# Designing a minibinder against a Dabb family protein

The target was a Dabb family protein from Bacteroidota, possibly a single domain of it.

Target sequence: MPSEQLPATKKSTDMKEPFVHAVYFWLKEPENLEARKKFEASIKAFIQQSAYVRSSHIGTPAPTSRPVIDSSYSYSLVVTFDSKEDQDKYQEEPVHLKFIEECKELWEKVVVYDSIVLGNEK

Starting binder: YSYYELRAELDRFFKAAMGMSKNEYRALKAKYDAAIDRYLAENPPSKKTKKKRRELEMLKAILDV

The predicted pose of the binder on its target:
């Protein structure tokens, strides 16, 4: 059968959602347990309450040490959306702004990578 | 904007953002993103500007998390 008929067909290992928003946070005081507790509580509540996040992963650096690995961040957030438009809406959610207000003084640095699945052209 | 004027405007914006309409939020975010970009263009990296530049870059970035 012709597999070349795949304008939006996904393999069994692919993510469902075409849009990925990945954020890495560096805390000003990464050893401060109160700061970590505050960040973790706030980001969990935000992601639970967002109307637009489809899938999420909140993590810390994995225990890997190869030279190419940058494990200098304190936390990662990877969230997925059905579209760029839904990511735009996530940006404006009151719960998103609340998370920022609660946590912005904890952060030394943030980095964001937005990506879209290969072949999702419009 | 001077650095101090811009910083004060941004502080007010963050404090008020949750209560804004979406149109107002978009307009002010665009205004302040542009003001930060202008400051950075007018104040290139140096020992004198390093800290202020990093603070403004951070404030611009945190709205996009």
């Amino acid at each position: 059968m012709p597999s070349e008929q795949l304008p939006a067909t996904k393999k069994s290992t692919d993510m469902k959602e075409p849009f990925v928003h990945a954020v890495y946070f560096w805390l000003k005081e990464p050893e401060n347990l109160e700061a970590r507790k505050k960040f973790e509580a706030s980001i969990k509540a935000f992601i639970q309450q967002s109307a637009y996040v489809r899938s999420s992963h909140i993590g810390t650096p994995a225990p890997t040490s190869r030279p190419v690995i940058d494990s200098s961040y304190s936390y990662s957030l990877v969230v997925t959306f059905d579209s760029k438009e839904d990511q735009d809406k996530y940006q404006e959610e009151p719960v998103h702004l609340k998370f920022i207000e609660e946590c912005k003084e904890l952060w030394e640095k943030v980095v964001v990578y937005d990506s879209i699945v290969l072949g999702n052209e419009k | 904007y001077s650095y101090y004027e811009l910083r004060a405007e941004l502080d007010r914006f963050f404090k008020a953002a949750m209560g804004m309409s979406k149109n107002e939020y978009r307009a002010l975010k665009a205004k302040y993103d542009a003001a930060i970009d202008r400051y950075l263009a007018e104040n290139p990296p140096s020992k004198k500007t390093k800290k202020k530049r990093r603070e403004l870059e951070m404030l611009k970035a945190i709205l996009d998390v």

Every structure and outcome here reflects a computational prediction of the interface, and none was measured in a lab.

## Helix 3 and the target's Trp107

The first swap was M58I. The binder's Met58, in helix 3, lay along the target's Trp107, Glu108, Lys109 and Val110. The variant's predicted binding fell short of the starting design's, which remained the current lead. Ile58 kept only Glu108, and the binder's Val65 lost part of its grip. Binder Arg7 gained a salt bridge to target Glu105, but that apparently could not make up for the shorter reach of a branched side chain.

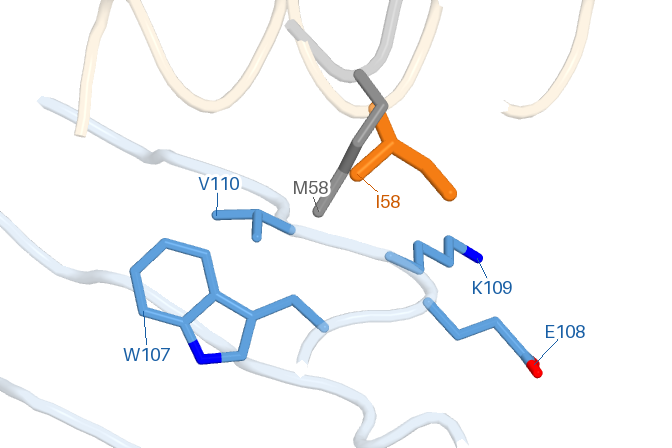
M58I beside target Trp107, Glu108, Lys109 and Val110, with the old side chain in gray, the new one in orange and target residues in blue. These views use one predicted model apiece and draw its polar contacts as dashes; the text follows the consensus of the predictions, so the two can differ.

I62T changed a residue one turn along, where Ile62 touched the target's Ile100, Lys104 and Trp107. The swap was predicted to destabilize the complex. Thr62 hydrogen-bonded to Trp107 and still rested against it, but lost the other contacts, while binder Met58 left Glu108 and Lys109. A hydroxyl was probably a poor fit for this largely nonpolar spot.

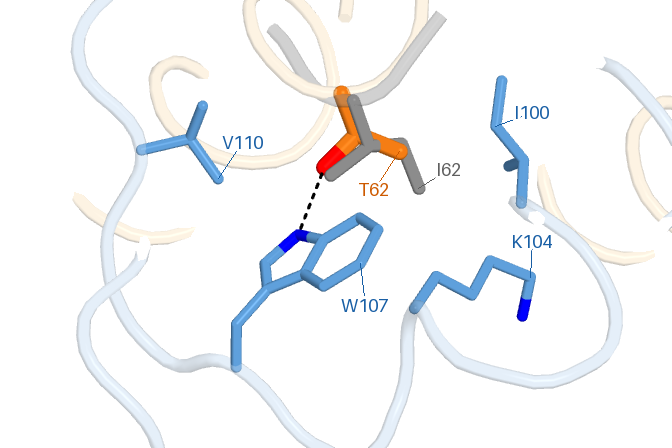
I62T with target Ile100, Lys104, Trp107 and Val110.

## Positions on helices 1 and 2

R7K replaced Arg7 of helix 1, which had no consistent target contact in the current lead. In this variant, the modelled interaction was essentially preserved. Lys7 found no partner either, as might be expected of a charge-conserving swap at an unengaged position. The lead kept Arg7.

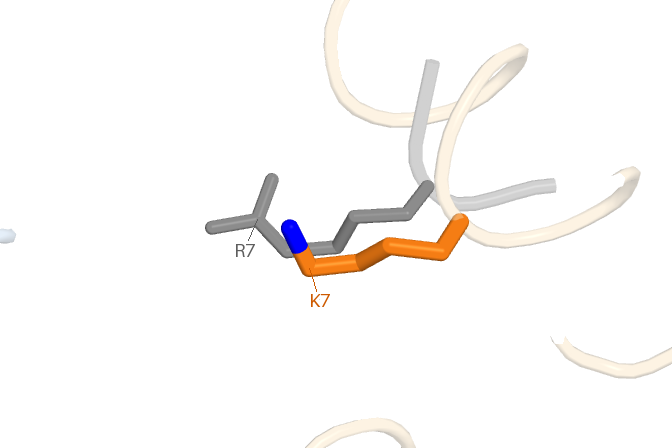
R7K, with no target residue near enough to draw.

R26K made the same exchange in helix 2, where Arg26 leaned on the target's Glu92 and formed a salt bridge with it. Predicted binding was reduced. Lys26 only grazed Glu92, which suggested that positive charge alone was not enough without arginine's reach and broad guanidinium group.

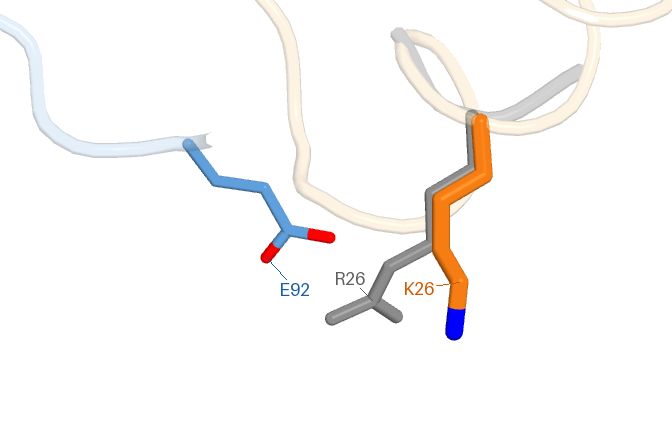
R26K opposite target Glu92.

Next door, Y25A removed the ring of the binder's Tyr25, which sat against the target's Glu92 and Leu97. We'd expect this variant to bind far more weakly than the current lead. It could not be placed on the target with confidence, plausibly because a methyl group covered too little of that surface.

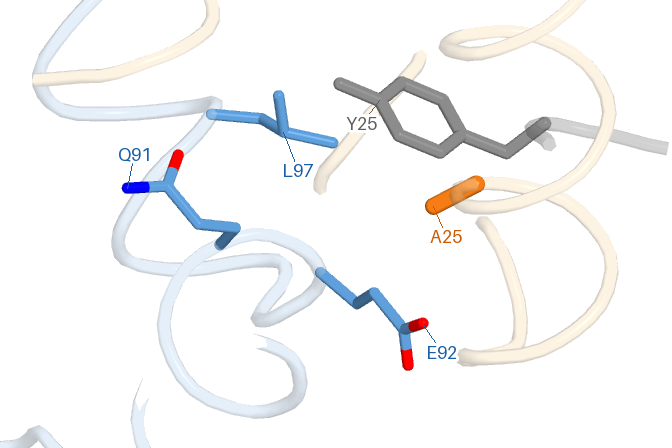
Y25A near target Gln91, Glu92 and Leu97.

Y25H put a smaller, more polar ring in place of the same tyrosine. Its predicted binding underperformed the current lead's. His25 still met Glu92 and Leu97, and binder Ala17 picked up Leu97, but Arg26 no longer lay against Glu92. The smaller ring may have supported this patch less well.

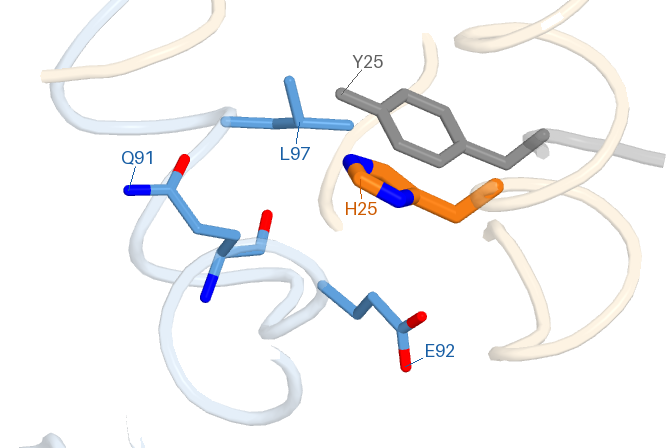
Y25H near target Gln91, Glu92 and Leu97.

## The C-terminus and the rest of the contact face

V65Y enlarged the binder's C-terminal residue. Val65 nestled among the target's Val23, Phe25, Phe99, Ile100, Trp107 and Val110, with backbone hydrogen bonds to His21 and Tyr90. The predicted outcome was a greatly destabilized complex. No reliable binding mode emerged, most likely because tyrosine was too big for this hydrophobic pocket.

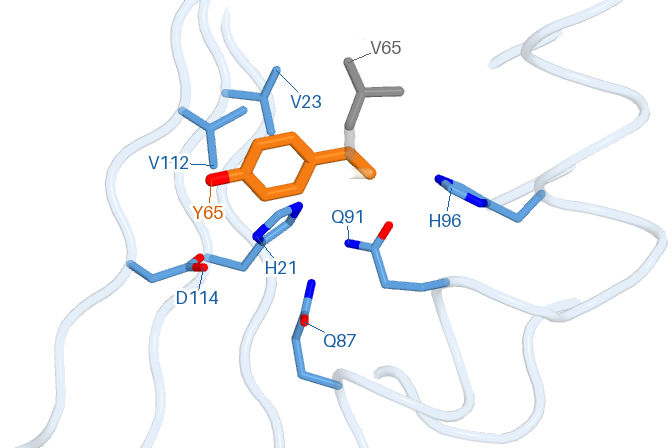
V65Y laid onto the earlier design's pose, with target residues including His21, Val23, Gln91, His96 and Val112.

I62M offered a longer, flexible side chain where Ile62 met the target's Ile100, Lys104 and Trp107. In this variant, the modelled interaction was weakened. Met62 kept Lys104 and Trp107 but lost Ile100, so the added length seemed to bring nothing useful.

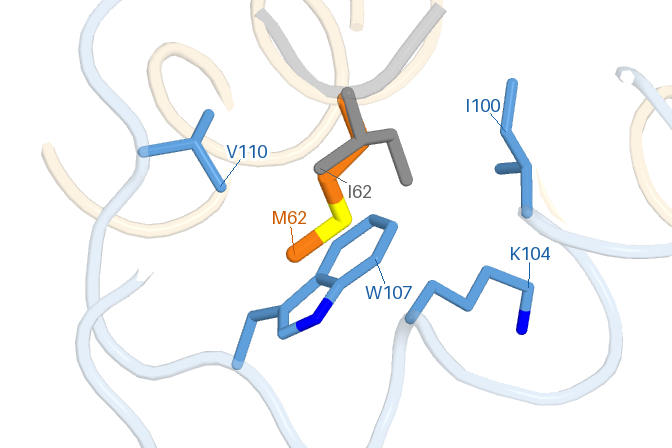
I62M with target Ile100, Lys104, Trp107 and Val110.

Y25K exchanged the binder's ring on target Glu92 and Leu97 for a positively charged chain. Predicted binding dropped sharply, and the variant had no dependable placement. Lysine might in principle have paired with Glu92, but together with alanine and histidine, it pointed to a need for a flat ring here.

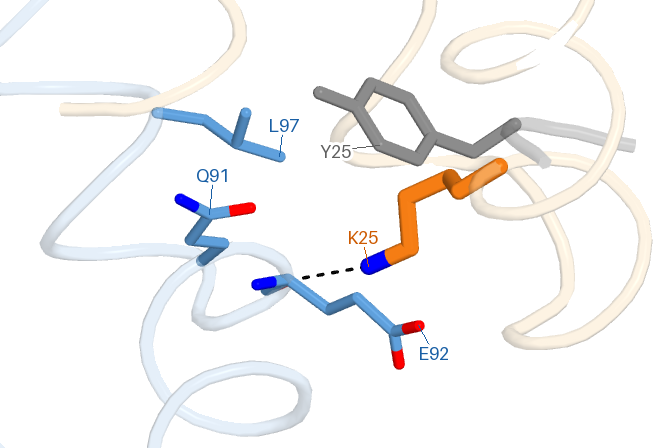
Y25K near target Gln91, Glu92 and Leu97.

R26E reversed the charge of the arginine paired with the target's Glu92. Here we'd expect much weaker binding than the current lead's. The prediction did not settle on a trustworthy complex, consistent with a salt bridge being replaced by repulsion between carboxylates.

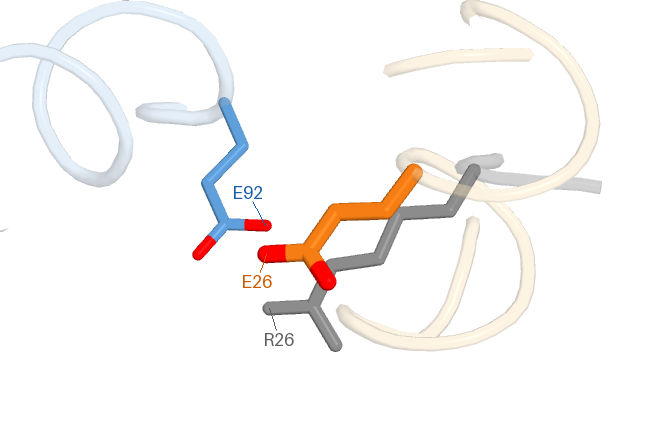
R26E opposite target Glu92.

V65I added a single carbon to the valine in the target's hydrophobic pocket. The variant was predicted to bind less well than the current lead. Ile65 retained Trp107 and Val110 but lost Val23, Phe25, Phe99 and Ile100. Its backbone still bonded to His21, with Gln91 replacing Tyr90 as the other partner. As with tyrosine, the extra bulk probably kept it from seating fully.

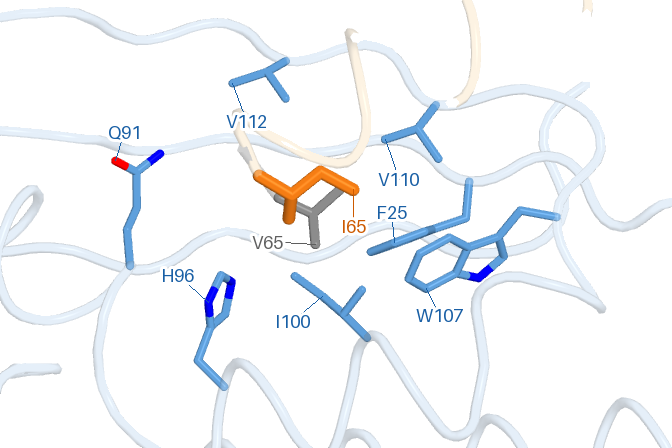
V65I with target residues including Phe25, Ile100, Trp107 and Val110.

R26M kept a long side chain opposite the target's Glu92 but removed the charge behind Arg26's salt bridge. The complex was predicted to be much less stable, and its arrangement was uncertain. Across this position, losing the positive charge cost more than moving to lysine, suggesting that both charge and geometry mattered.

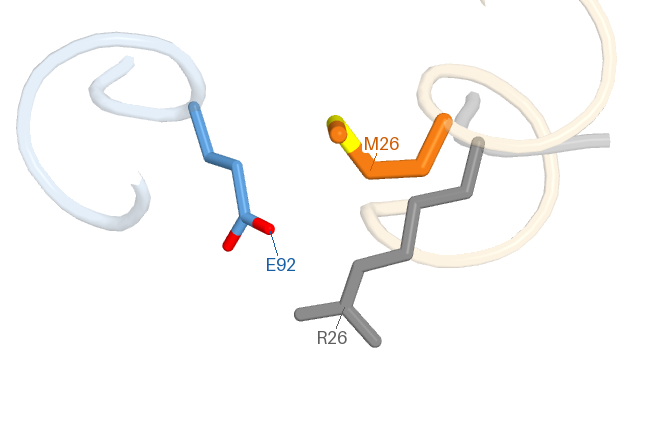
R26M opposite target Glu92.

A17R introduced a large, charged residue in helix 1, where Ala17 just brushed the target's Leu97. The modelled interaction was severely weakened. With no credible docked structure, the cause could only be inferred: arginine may have lacked room beside that nonpolar surface.

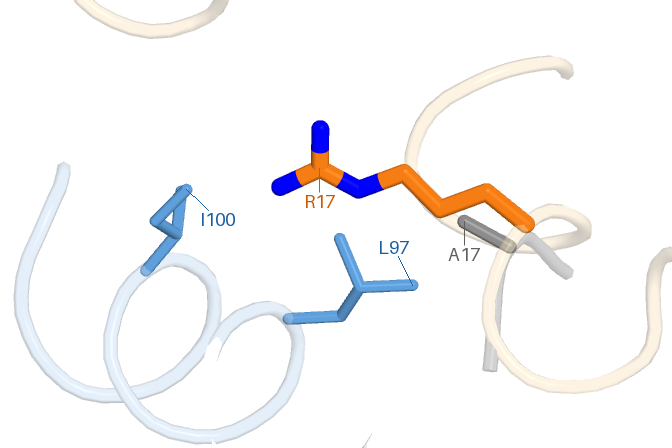
A17R near target Leu97 and Ile100.

L63M altered a helix 3 residue that only skimmed the target's Gln91, His96 and Ile100. Predicted binding was about unchanged, and the swap was not kept. Met63 skimmed the same residues, so this peripheral site appeared to accept either hydrophobic side chain.

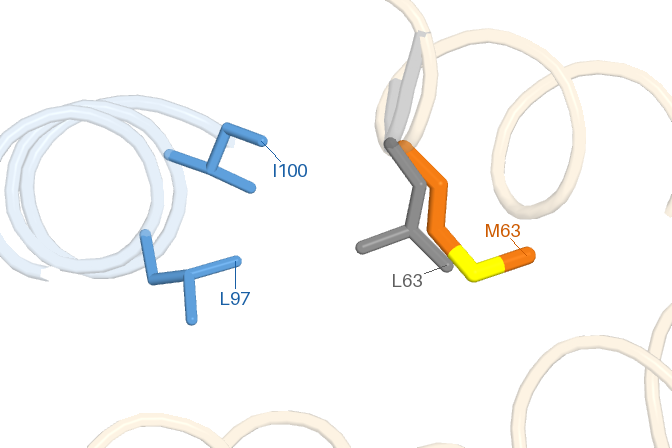
L63M near target Leu97 and Ile100.

Y25F removed just the hydroxyl from the binder's tyrosine on target Glu92 and Leu97. We'd expect weaker binding from this variant than from the current lead. The new phenylalanine touched the same residues, so the contacts did not explain the loss. The hydroxyl evidently contributed something, although no hydrogen bond was identified.

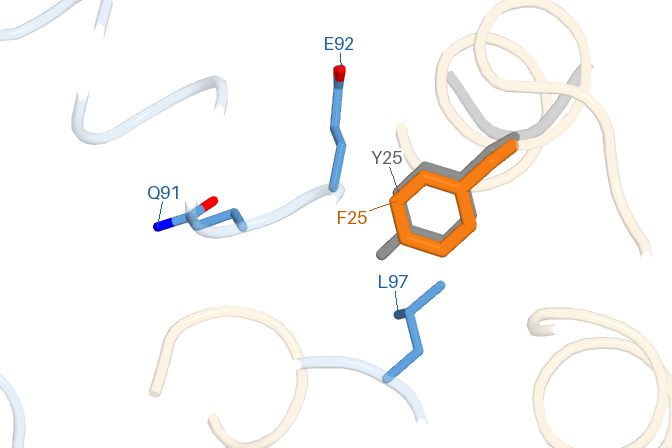
Y25F near target Gln91, Glu92 and Leu97.

## Facing the target's helix from Pro94 to Glu105

I62A cut the binder's Ile62, which contacted the target's Ile100, Lys104 and Trp107, down to a methyl side chain. Its predicted binding far outperformed the starting design's, and it became the current lead. Ala62 touched only Trp107. Elsewhere, binder Arg7 formed a salt bridge with Glu105 and Ala17 settled against Leu97, while Asp11 came near the like-charged Glu105. Binder Met18 left Leu97, and Met58 left Glu108.

A small nonpolar residue may have let the helices sit more comfortably on the target, which neither the polar threonine nor the long methionine achieved. The new helix 1 contacts were unlikely to be the whole explanation, since they had also appeared with M58I.

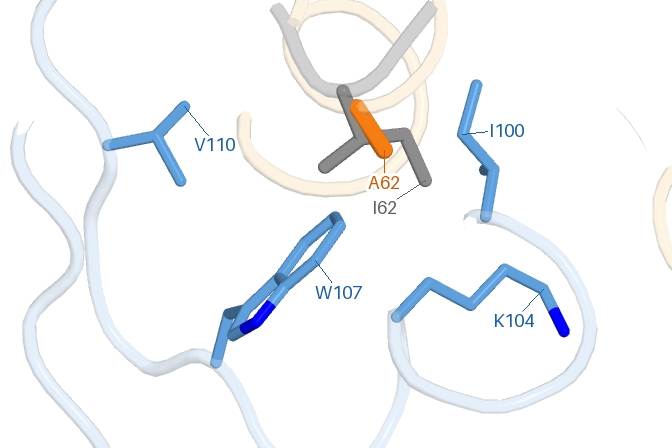
I62A with target Ile100, Lys104, Trp107 and Val110.

M18A, made on top of I62A, shortened a helix 1 residue that now rested on the target's Pro94 and Lys98. The swap was predicted to stabilize the complex further and was carried into the current lead. Ala18 kept Pro94 and gave up Lys98, while binder Arg7 moved near the like-charged Lys104. These contacts offered no clear reason for the gain, though shedding a bulky, flexible side chain may have eased the fit.

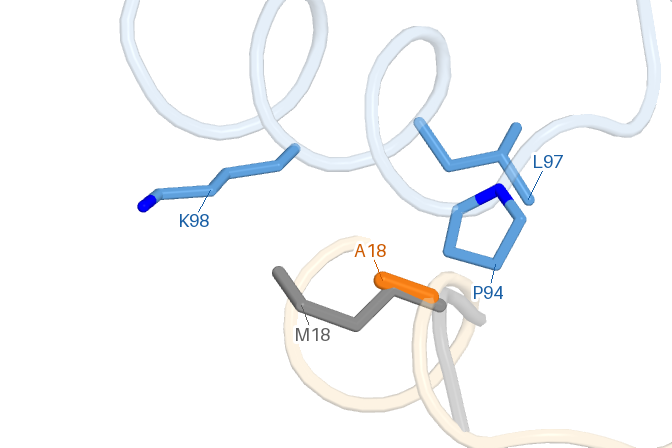
M18A near target Pro94, Leu97 and Lys98.

## Helix 2 away from the target

D33K reversed the charge of the binder's Asp33, which had no lasting target contact. The modelled interaction was weakened, and the lead kept Asp33. Lys33 did not engage the target either, but binder Met58 lost Lys109 and Val110. The effect was presumably indirect, perhaps through a shift in the binder's own helices.

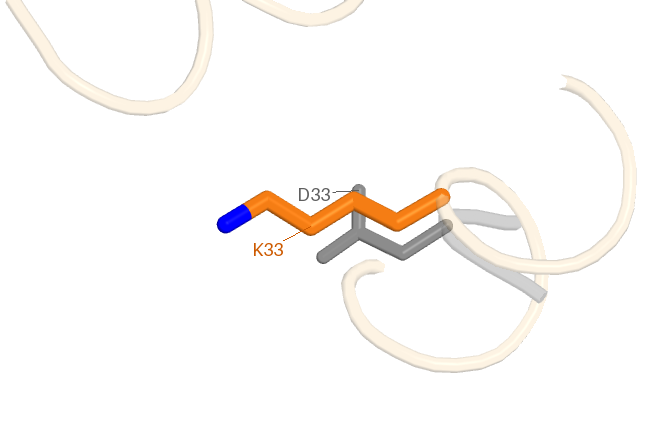
D33K, with no target residue close enough to appear.

## What the target wants from a binder

The best design overall carried I62A and M18A. It had a confidently modelled interface and was predicted to bind far better than the start.

Final binder: YSYYELRAELDRFFKAAAGMSKNEYRALKAKYDAAIDRYLAENPPSKKTKKKRRELEMLKAALDV

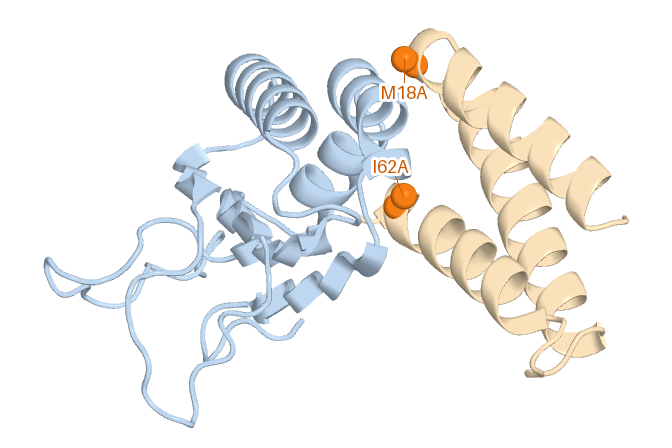
The final complex, with the target in pale blue, the binder in pale orange and the side chains changed from the start as orange spheres.

The predictions favored valine at binder position 65, filling the target's pocket around Val23, Phe25, Phe99 and Trp107, with backbone hydrogen bonds to His21 and Tyr90. They favored methionine at 58 to reach along target Trp107, Lys109 and Val110. On helix 2, they preferred a full tyrosine at 25 against target Glu92 and Leu97, and arginine at 26 to pair with Glu92.

Between those anchors, the predictions favored alanine at binder positions 17, 18 and 62, facing target Leu97, Pro94 and Trp107 respectively. Binder Phe14 on target Ile100 and Lys104, and Asp64's backbone bond to Gln91, persisted but were never varied. Positions 7 and 63 tolerated conservative swaps, although R7K was tested before Arg7 had its salt bridge in the lead.

The changes to avoid, by these predictions, were extra bulk at 65, a long charged residue at 17, a polar or long one at 62, and loss of the ring at 25 or the positive charge at 26. Even the remote Asp33 was better left unreversed. Both predicted gains came from trimming a side chain to alanine while the anchors stayed in place.